Designing a minibinder against deoxycytidylate deaminase

The target is deoxycytidylate deaminase.

Target sequence: MTVTEVTEGSVDNHIRPDWDEYGLSLAAAAATRADCTRRKVGAALMAADHSIVGTGYNGGPSKGLSCLRGECPRGRLTHEQLAADSPYDNTVGKCIALHAEWNVMLRASWAQLNGATLYITEEPCHICKNLIGGTNIQRIVWPGWEWIRNVAGVGELITSN

Starting binder sequence: GIYIEFDSDNAEAELEIDGDTATLDMWYEDEDGNEYYEESTFDISDVKDDPFKLSLLPFQQLYPFLSQYGSMDMTITQDEDGNFILRIKVYNN

Computed backbone of the complex, before any changes:
């Protein structure tokens, strides 16, 4: 009875996202909470066993200043004063936002980073790449791209489709 | 434990922990000799027993302060004794 029913009726047309699609969708959901007038960045950290360690987004600290409330000097600048894609680590105006990558790593132990994949909605900035480089995170994935740590500890940029 | 190290003399930070509260004193000197100072106090009750997470909190305070004056590089590594070292370099604009 049970074996025959399983073999005959178990076809399901649902196509599950692969792990990278899943991880990126979680990062995208996290980005909707971003507390920044200029960029909405979300991140999700997936452990080597594919469990989700946590998510994060860029924004002001909890119970602190808020960019959406106009309390971020950089967030008040117009795009004529500061171009929309200007890097955060070499610009005028104090940015109060904590980066999504940093916020998600607060959810992890050092050991949980071993072999983990960090999903991000945008390319991580130079500082975040350096920070992640000191950890044992194996992969960083953002739409269309991935960085994979090799045996020398150097990430390789690869387009993903 | 954790350590905060700068690779130049124009910036410095000192972390002091008192129970469930940490205080980070931050200092920067620009090329003209102007000095900038900020103190941040934050709750560490959730992370005080995790040196890695504890090392991330100084960075979250340092970045908003230092990014006003230049670009920076930062790493967090664990040495062979298990200590976490937050290394920061600030480049002038």

All structures and binding outcomes here are computer predictions, not measurements.

The first mutant combines the binder changes S55→A and Q60→M in helix 1 with N92→P in a loop, and its predicted binding is stronger than that of the starting design. Q60 packs against the target's L98, while M60 also reaches W102 and L106, a greasy patch that plausibly suits methionine better than a polar amide. Positions 55 and 92 have no steady target contact before or after. No change can be credited alone, and all three are carried forward in the incumbent, the best design so far.

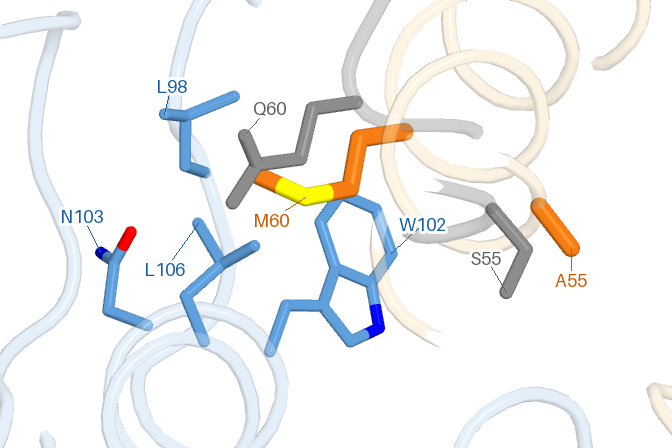
Q60→M and S55→A near target L98, W102, N103 and L106, with old side chains gray, new ones orange and target residues blue. Dashes in these pictures mark polar contacts in a single prediction; the text follows the consensus of the predictions, so the two can differ.

K53→R in binder helix 1 leaves predicted binding about as it is. Both residues hydrogen-bond to the backbone of target L106 and A108 and lie against L106, and arginine adds packing on A108. Either long, positively charged side chain seems able to do this job. The incumbent keeps K53.

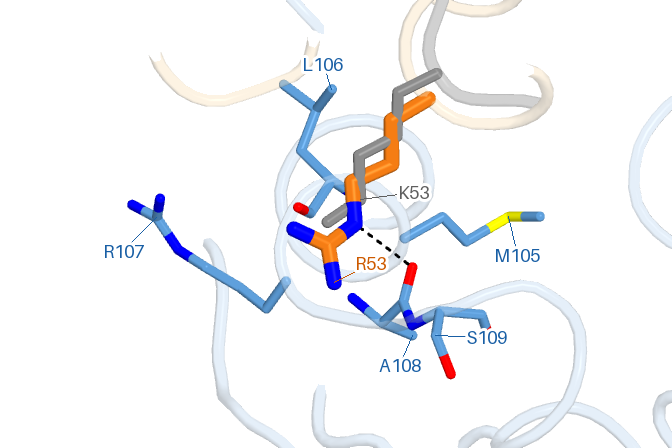
K53→R beside target residues M105 to S109.

Y69→N in helix 1, M74→R in strand 5 and F84→Y in strand 6, together versus the incumbent: far weaker in the prediction. In the incumbent, Y69 only grazes target N90, M74 rests on target I127 and F84 on target W110. The mutant cannot be placed on the target with confidence, so its contacts are unknown. Putting a charge against hydrophobic I127 is a plausible cause, but the changes are not separated, and none is kept.

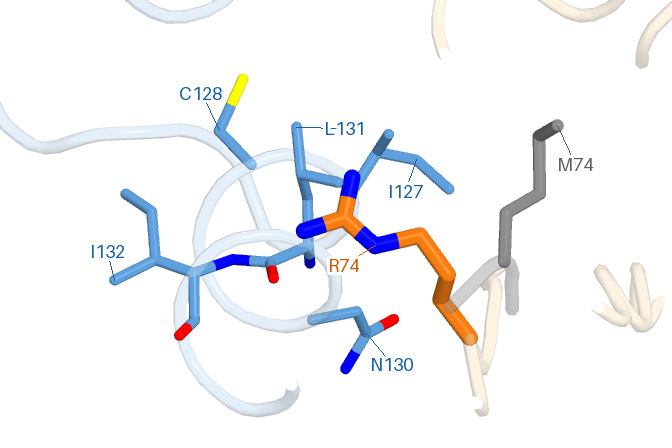
M74→R, with the mutant laid onto the earlier design's pose, near target I127, C128, N130, L131 and I132.

The combination of L56→Y and F59→Y in helix 1 with D73→E in strand 5 appears highly detrimental to predicted binding. Y56 keeps leucine's contacts with target M105, L106 and L131. Y59 stays on target W102 but loses I127 and L131, and the binder's M60 comes off W102. Position 73 is marginal with either acid. Added bulk and hydroxyl groups may fit this hydrophobic surface poorly, though the blame cannot be divided. The incumbent stands.

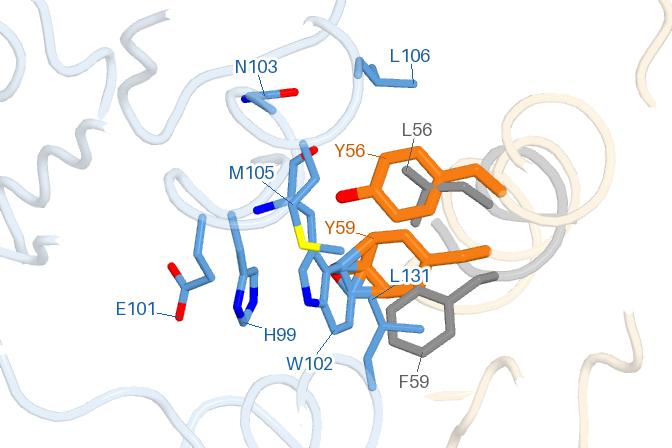
L56→Y and F59→Y among target residues including W102, M105, L106 and L131.

The bottom line on I76→A, in binder strand 5, is much poorer predicted binding. Isoleucine packs against target L131, whereas alanine only brushes L131 and G134. A lone methyl group probably leaves a gap where the branched side chain meets the target's leucine. I76 stays.

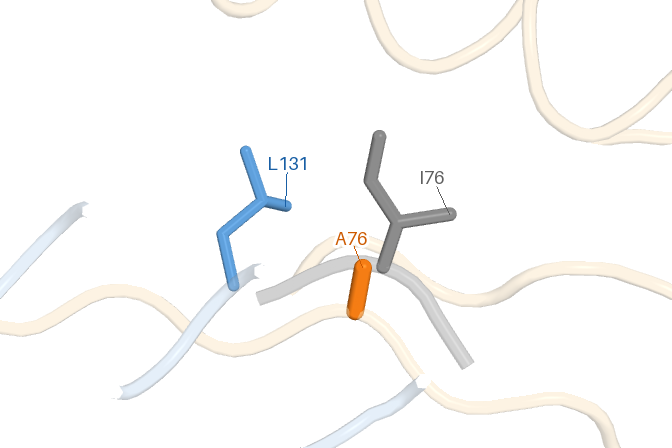
I76→A next to target L131.

Introducing F84→L in binder strand 6 is expected to lower binding. Both residues pack on target W110, but leucine lacks the broad, flat ring that may make phenylalanine the better partner for a tryptophan. Elsewhere, the salt bridge from binder E38 to target K94 and the hydrogen bond from binder K53 to the target's L106 backbone disappear, while binder D73 gains a hydrogen bond to target N130. The change is dropped.

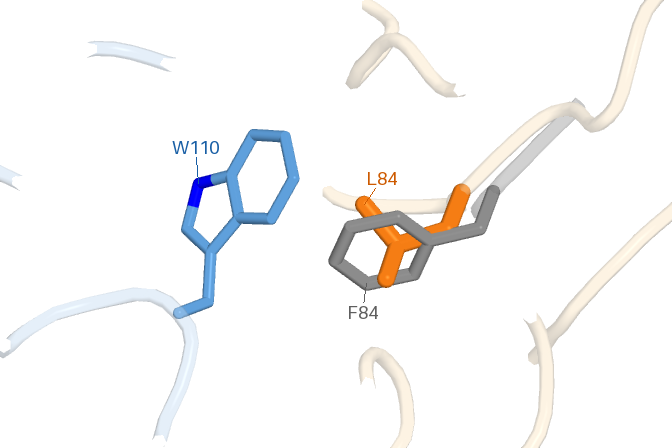
F84→L next to target W110.

The next mutant carries E31→K in a binder loop, and its computed binding is stronger than that of the incumbent. Neither residue touches the target steadily, so the contacts do not explain the result. Reversing a charge on this acidic binder could alter long-range electrostatics or the loop itself, but that is conjecture. K31 joins the incumbent.

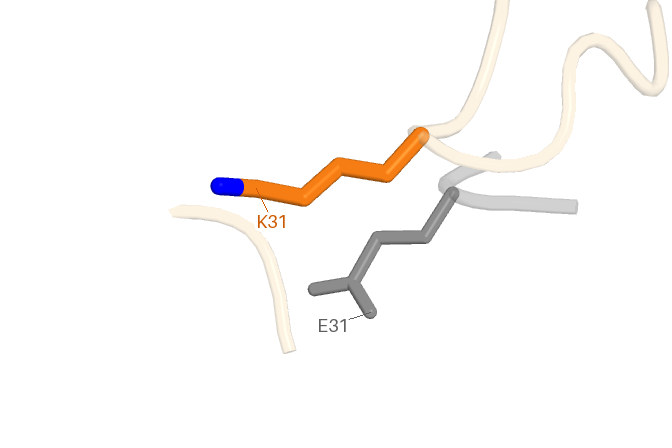
E31→K, with no target residue close enough to be drawn.

M74→L in binder strand 5 greatly weakens modelled binding. Methionine packs on target I127, and its backbone hydrogen-bonds to target N130. Leucine keeps neither interaction and only skims I127, N130 and L131. Being hydrophobic is apparently not enough here: the site may need methionine's longer, unbranched and flexible chain. M74 is retained.

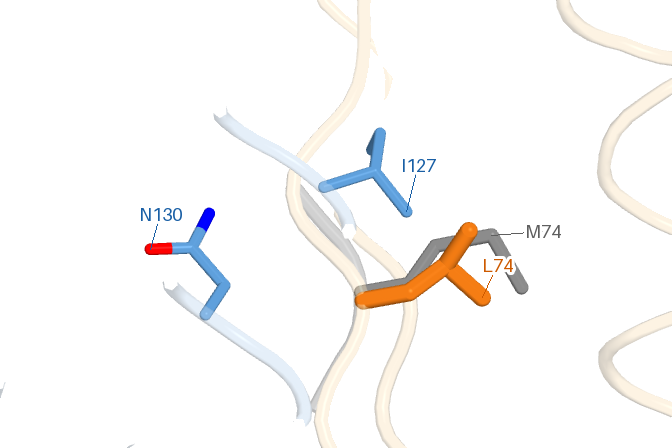
M74→L beside target I127 and N130.

F52→L in binder helix 1 versus the incumbent: predicted to be far weaker. Phenylalanine spans target M105, W110 and L113, but leucine reaches only W110. The smaller side chain probably cannot cover this hydrophobic patch, and the incumbent is unchanged.

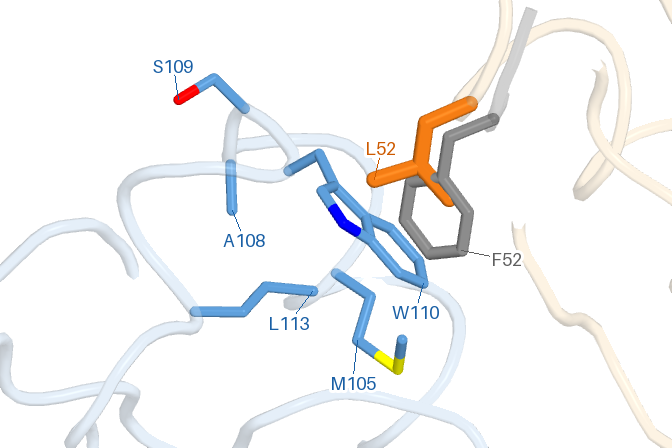
F52→L near target M105, A108, S109, W110 and L113.

F52→V, at the same position, appears strongly detrimental to computed binding. Valine likewise holds on to target W110 while losing M105 and L113, and the hydrogen bond from binder Q78 to W110 goes too. Taken with the leucine mutant, this suggests that the site needs the size of an aromatic ring. F52 stays.

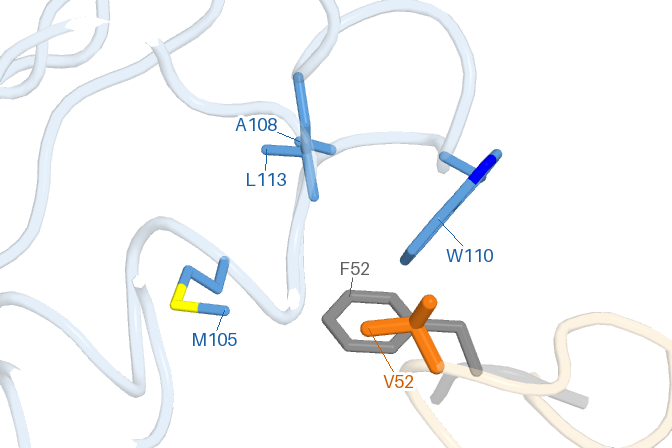
F52→V near target M105, A108, W110 and L113.

For E38→A in binder strand 4, the bottom line is poorer predicted binding. Glutamate forms a salt bridge with K94 in a target loop, and alanine has no steady contact at all. Losing that charge pair is the simplest explanation, although binder Y63 also comes off target Y88, and binder M72 loses its backbone hydrogen bond to target D89. E38 is kept.

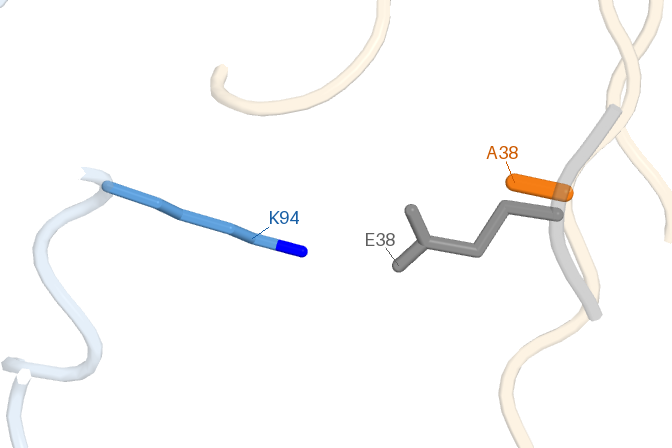
E38→A and target K94.

Introducing G70→A, in the binder loop between helix 1 and strand 5, is predicted to raise binding. Glycine makes only glancing contact with target D89 and N90, whereas A70 forms a backbone-to-backbone hydrogen bond with N90. Alanine allows fewer backbone conformations, so it may steady the loop in a shape that suits this bond. Binder F52 loses its contact with target M105, yet the mutant still becomes the incumbent.

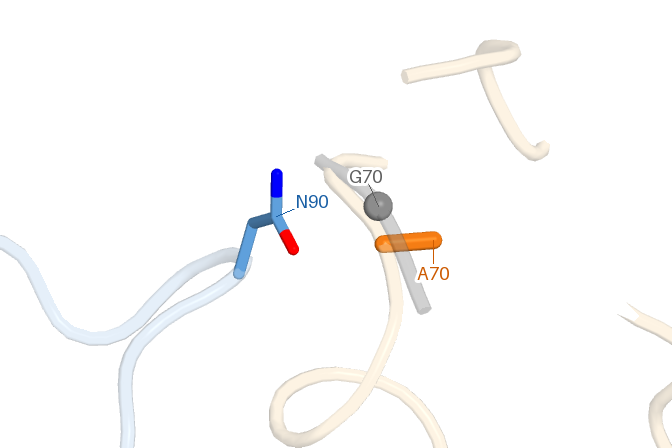
G70→A beside target N90.

With I76→Q in binder strand 5, predicted binding is much weaker than that of the incumbent. Like alanine before it, glutamine gives up the packing on target L131 and merely grazes L131 and G134. Binder L56 also loses L131. Since neither a small residue nor a longer polar one substitutes, the position seems to need both bulk and hydrophobicity. I76 remains.

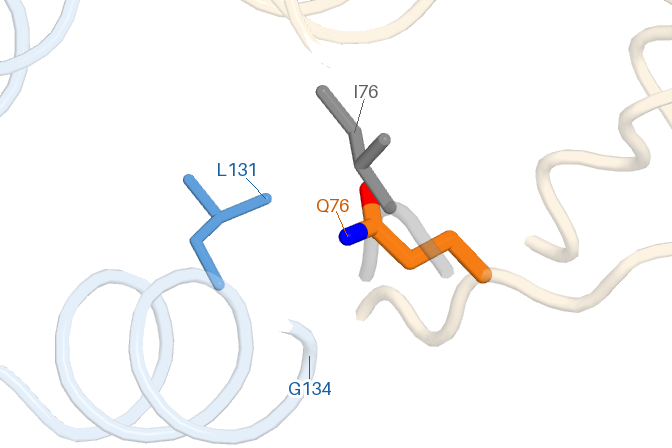
I76→Q near target L131 and G134.

L56→W in binder helix 1 sharply weakens predicted binding. Tryptophan keeps leucine's contacts with target M105, L106 and L131 and adds W102. However, the binder loses the E38 salt bridge to target K94 and the hydrogen bonds from K53 to the target's A108 backbone and from Y63 to target D89. The large ring may push the helix out of its seat, which would also fit the earlier mutant containing Y56. The incumbent keeps L56.

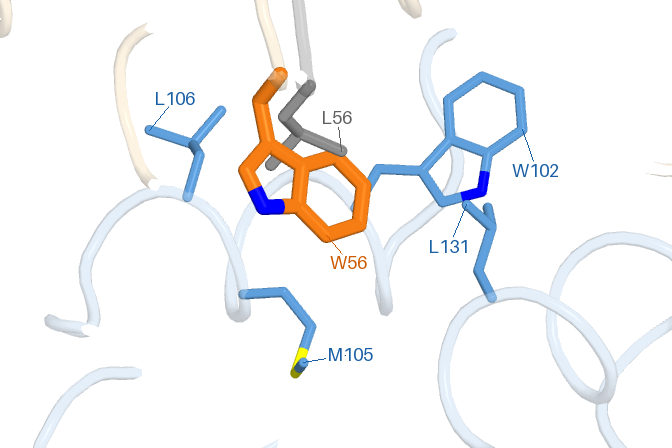
L56→W among target W102, M105, L106 and L131.

M60→Y in binder helix 1, set against the incumbent: far weaker in the model. Tyrosine retains the packing on target L98, W102 and L106, adds N103, and hydrogen-bonds to N103 and the W102 backbone. Meanwhile binder L56 comes off target L131, and binder Y63 loses target Y88 and its hydrogen bond to D89. A rigid ring may make its own contacts at its neighbors' expense, where flexible methionine adapts. M60 stays.

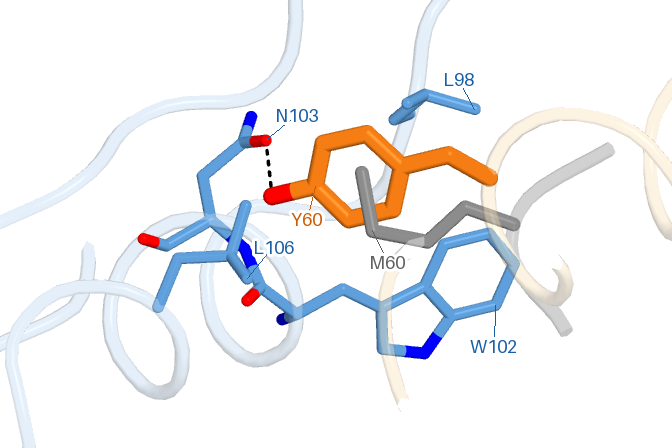
M60→Y among target L98, W102, N103 and L106.

S67→Y in binder helix 1 appears detrimental to predicted binding. The backbone of S67 hydrogen-bonds to that of target N90 and T91. Tyrosine keeps the N90 bond, packs on target Y88 and hydrogen-bonds to the backbone of target G93 and C95, but the T91 bond is gone. Binder A70 also loses its bond to N90, and binder Y63 no longer packs on target Y88 and D89. A large side chain may disturb the close approach to this target loop, and the change is not adopted.

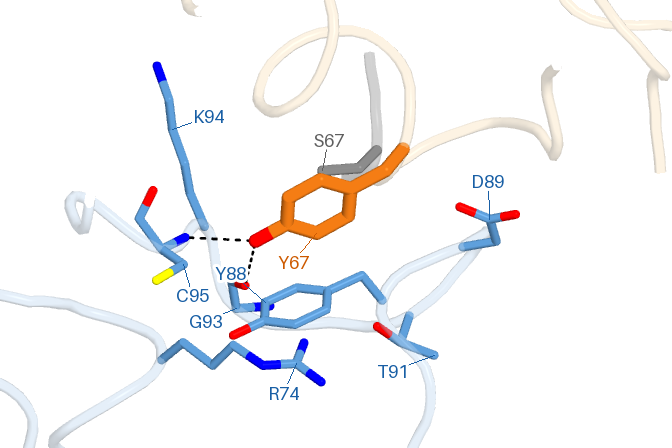
S67→Y near target residues including Y88, D89, T91, G93 and C95.

The bottom line on Y63→H and S67→L in helix 1, combined with M74→A in strand 5, is much poorer predicted binding. Y63 packs on target Y88, D89, W102 and I127 and hydrogen-bonds to D89, while the smaller histidine keeps only W102. L67 loses the backbone bonds to target N90 and T91, and A74 loses both the packing on target I127 and the bond to N130. Each loss could matter, their shares are unknown, and none of the changes is kept.

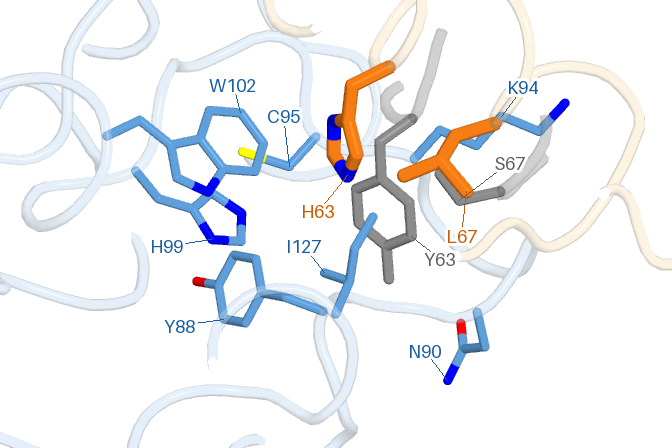
Y63→H and S67→L near target residues including Y88, N90, W102 and I127.

The best design overall is the incumbent carrying E31→K, S55→A, Q60→M, G70→A and N92→P. It is predicted to bind far better than the starting design, and its interface is modelled with confidence.

Final binder sequence: GIYIEFDSDNAEAELEIDGDTATLDMWYEDKDGNEYYEESTFDISDVKDDPFKLALLPFMQLYPFLSQYASMDMTITQDEDGNFILRIKVYPN

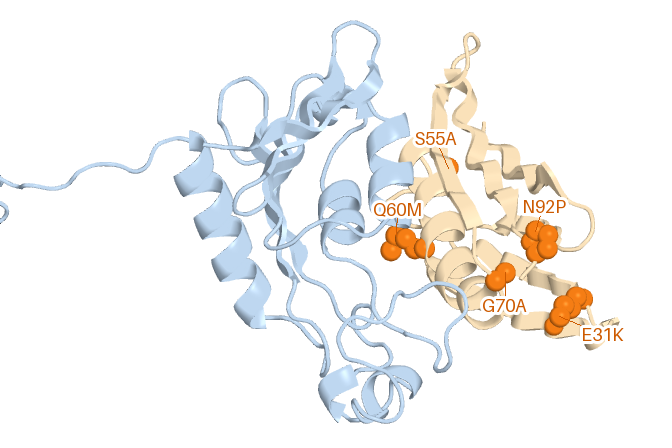
The whole final complex, with the target pale blue, the binder pale orange and side chains that differ from the start as orange spheres.

The predictions favor a binder that covers the target's hydrophobic helical surface with closely fitted nonpolar side chains. They favor phenylalanine at binder positions 52 and 84 against target W110, leucine at 56 against M105, L106 and L131, and flexible methionine at 60 against L98, W102 and L106. In strand 5, they favor methionine at 74 on target I127 and a bulky hydrophobic residue at 76 on target L131. The binder's aromatic F59 and Y63 also lie on target W102, though neither is tested alone.

Around that core, the predictions favor an acid at binder position 38 facing target K94, either lysine or arginine at 53, and small residues, serine at 67 and alanine at 70, whose backbones pair with the target loop at N90. Lysine at 31 is favored for reasons the contacts do not show. The changes to avoid are shrinking 52, 76 or 84, making 76 polar, swapping methionine for leucine at 74, removing the charge at 38, and placing large rings at 56, 60 or 67, where added contacts come with losses elsewhere and weaker predicted binding.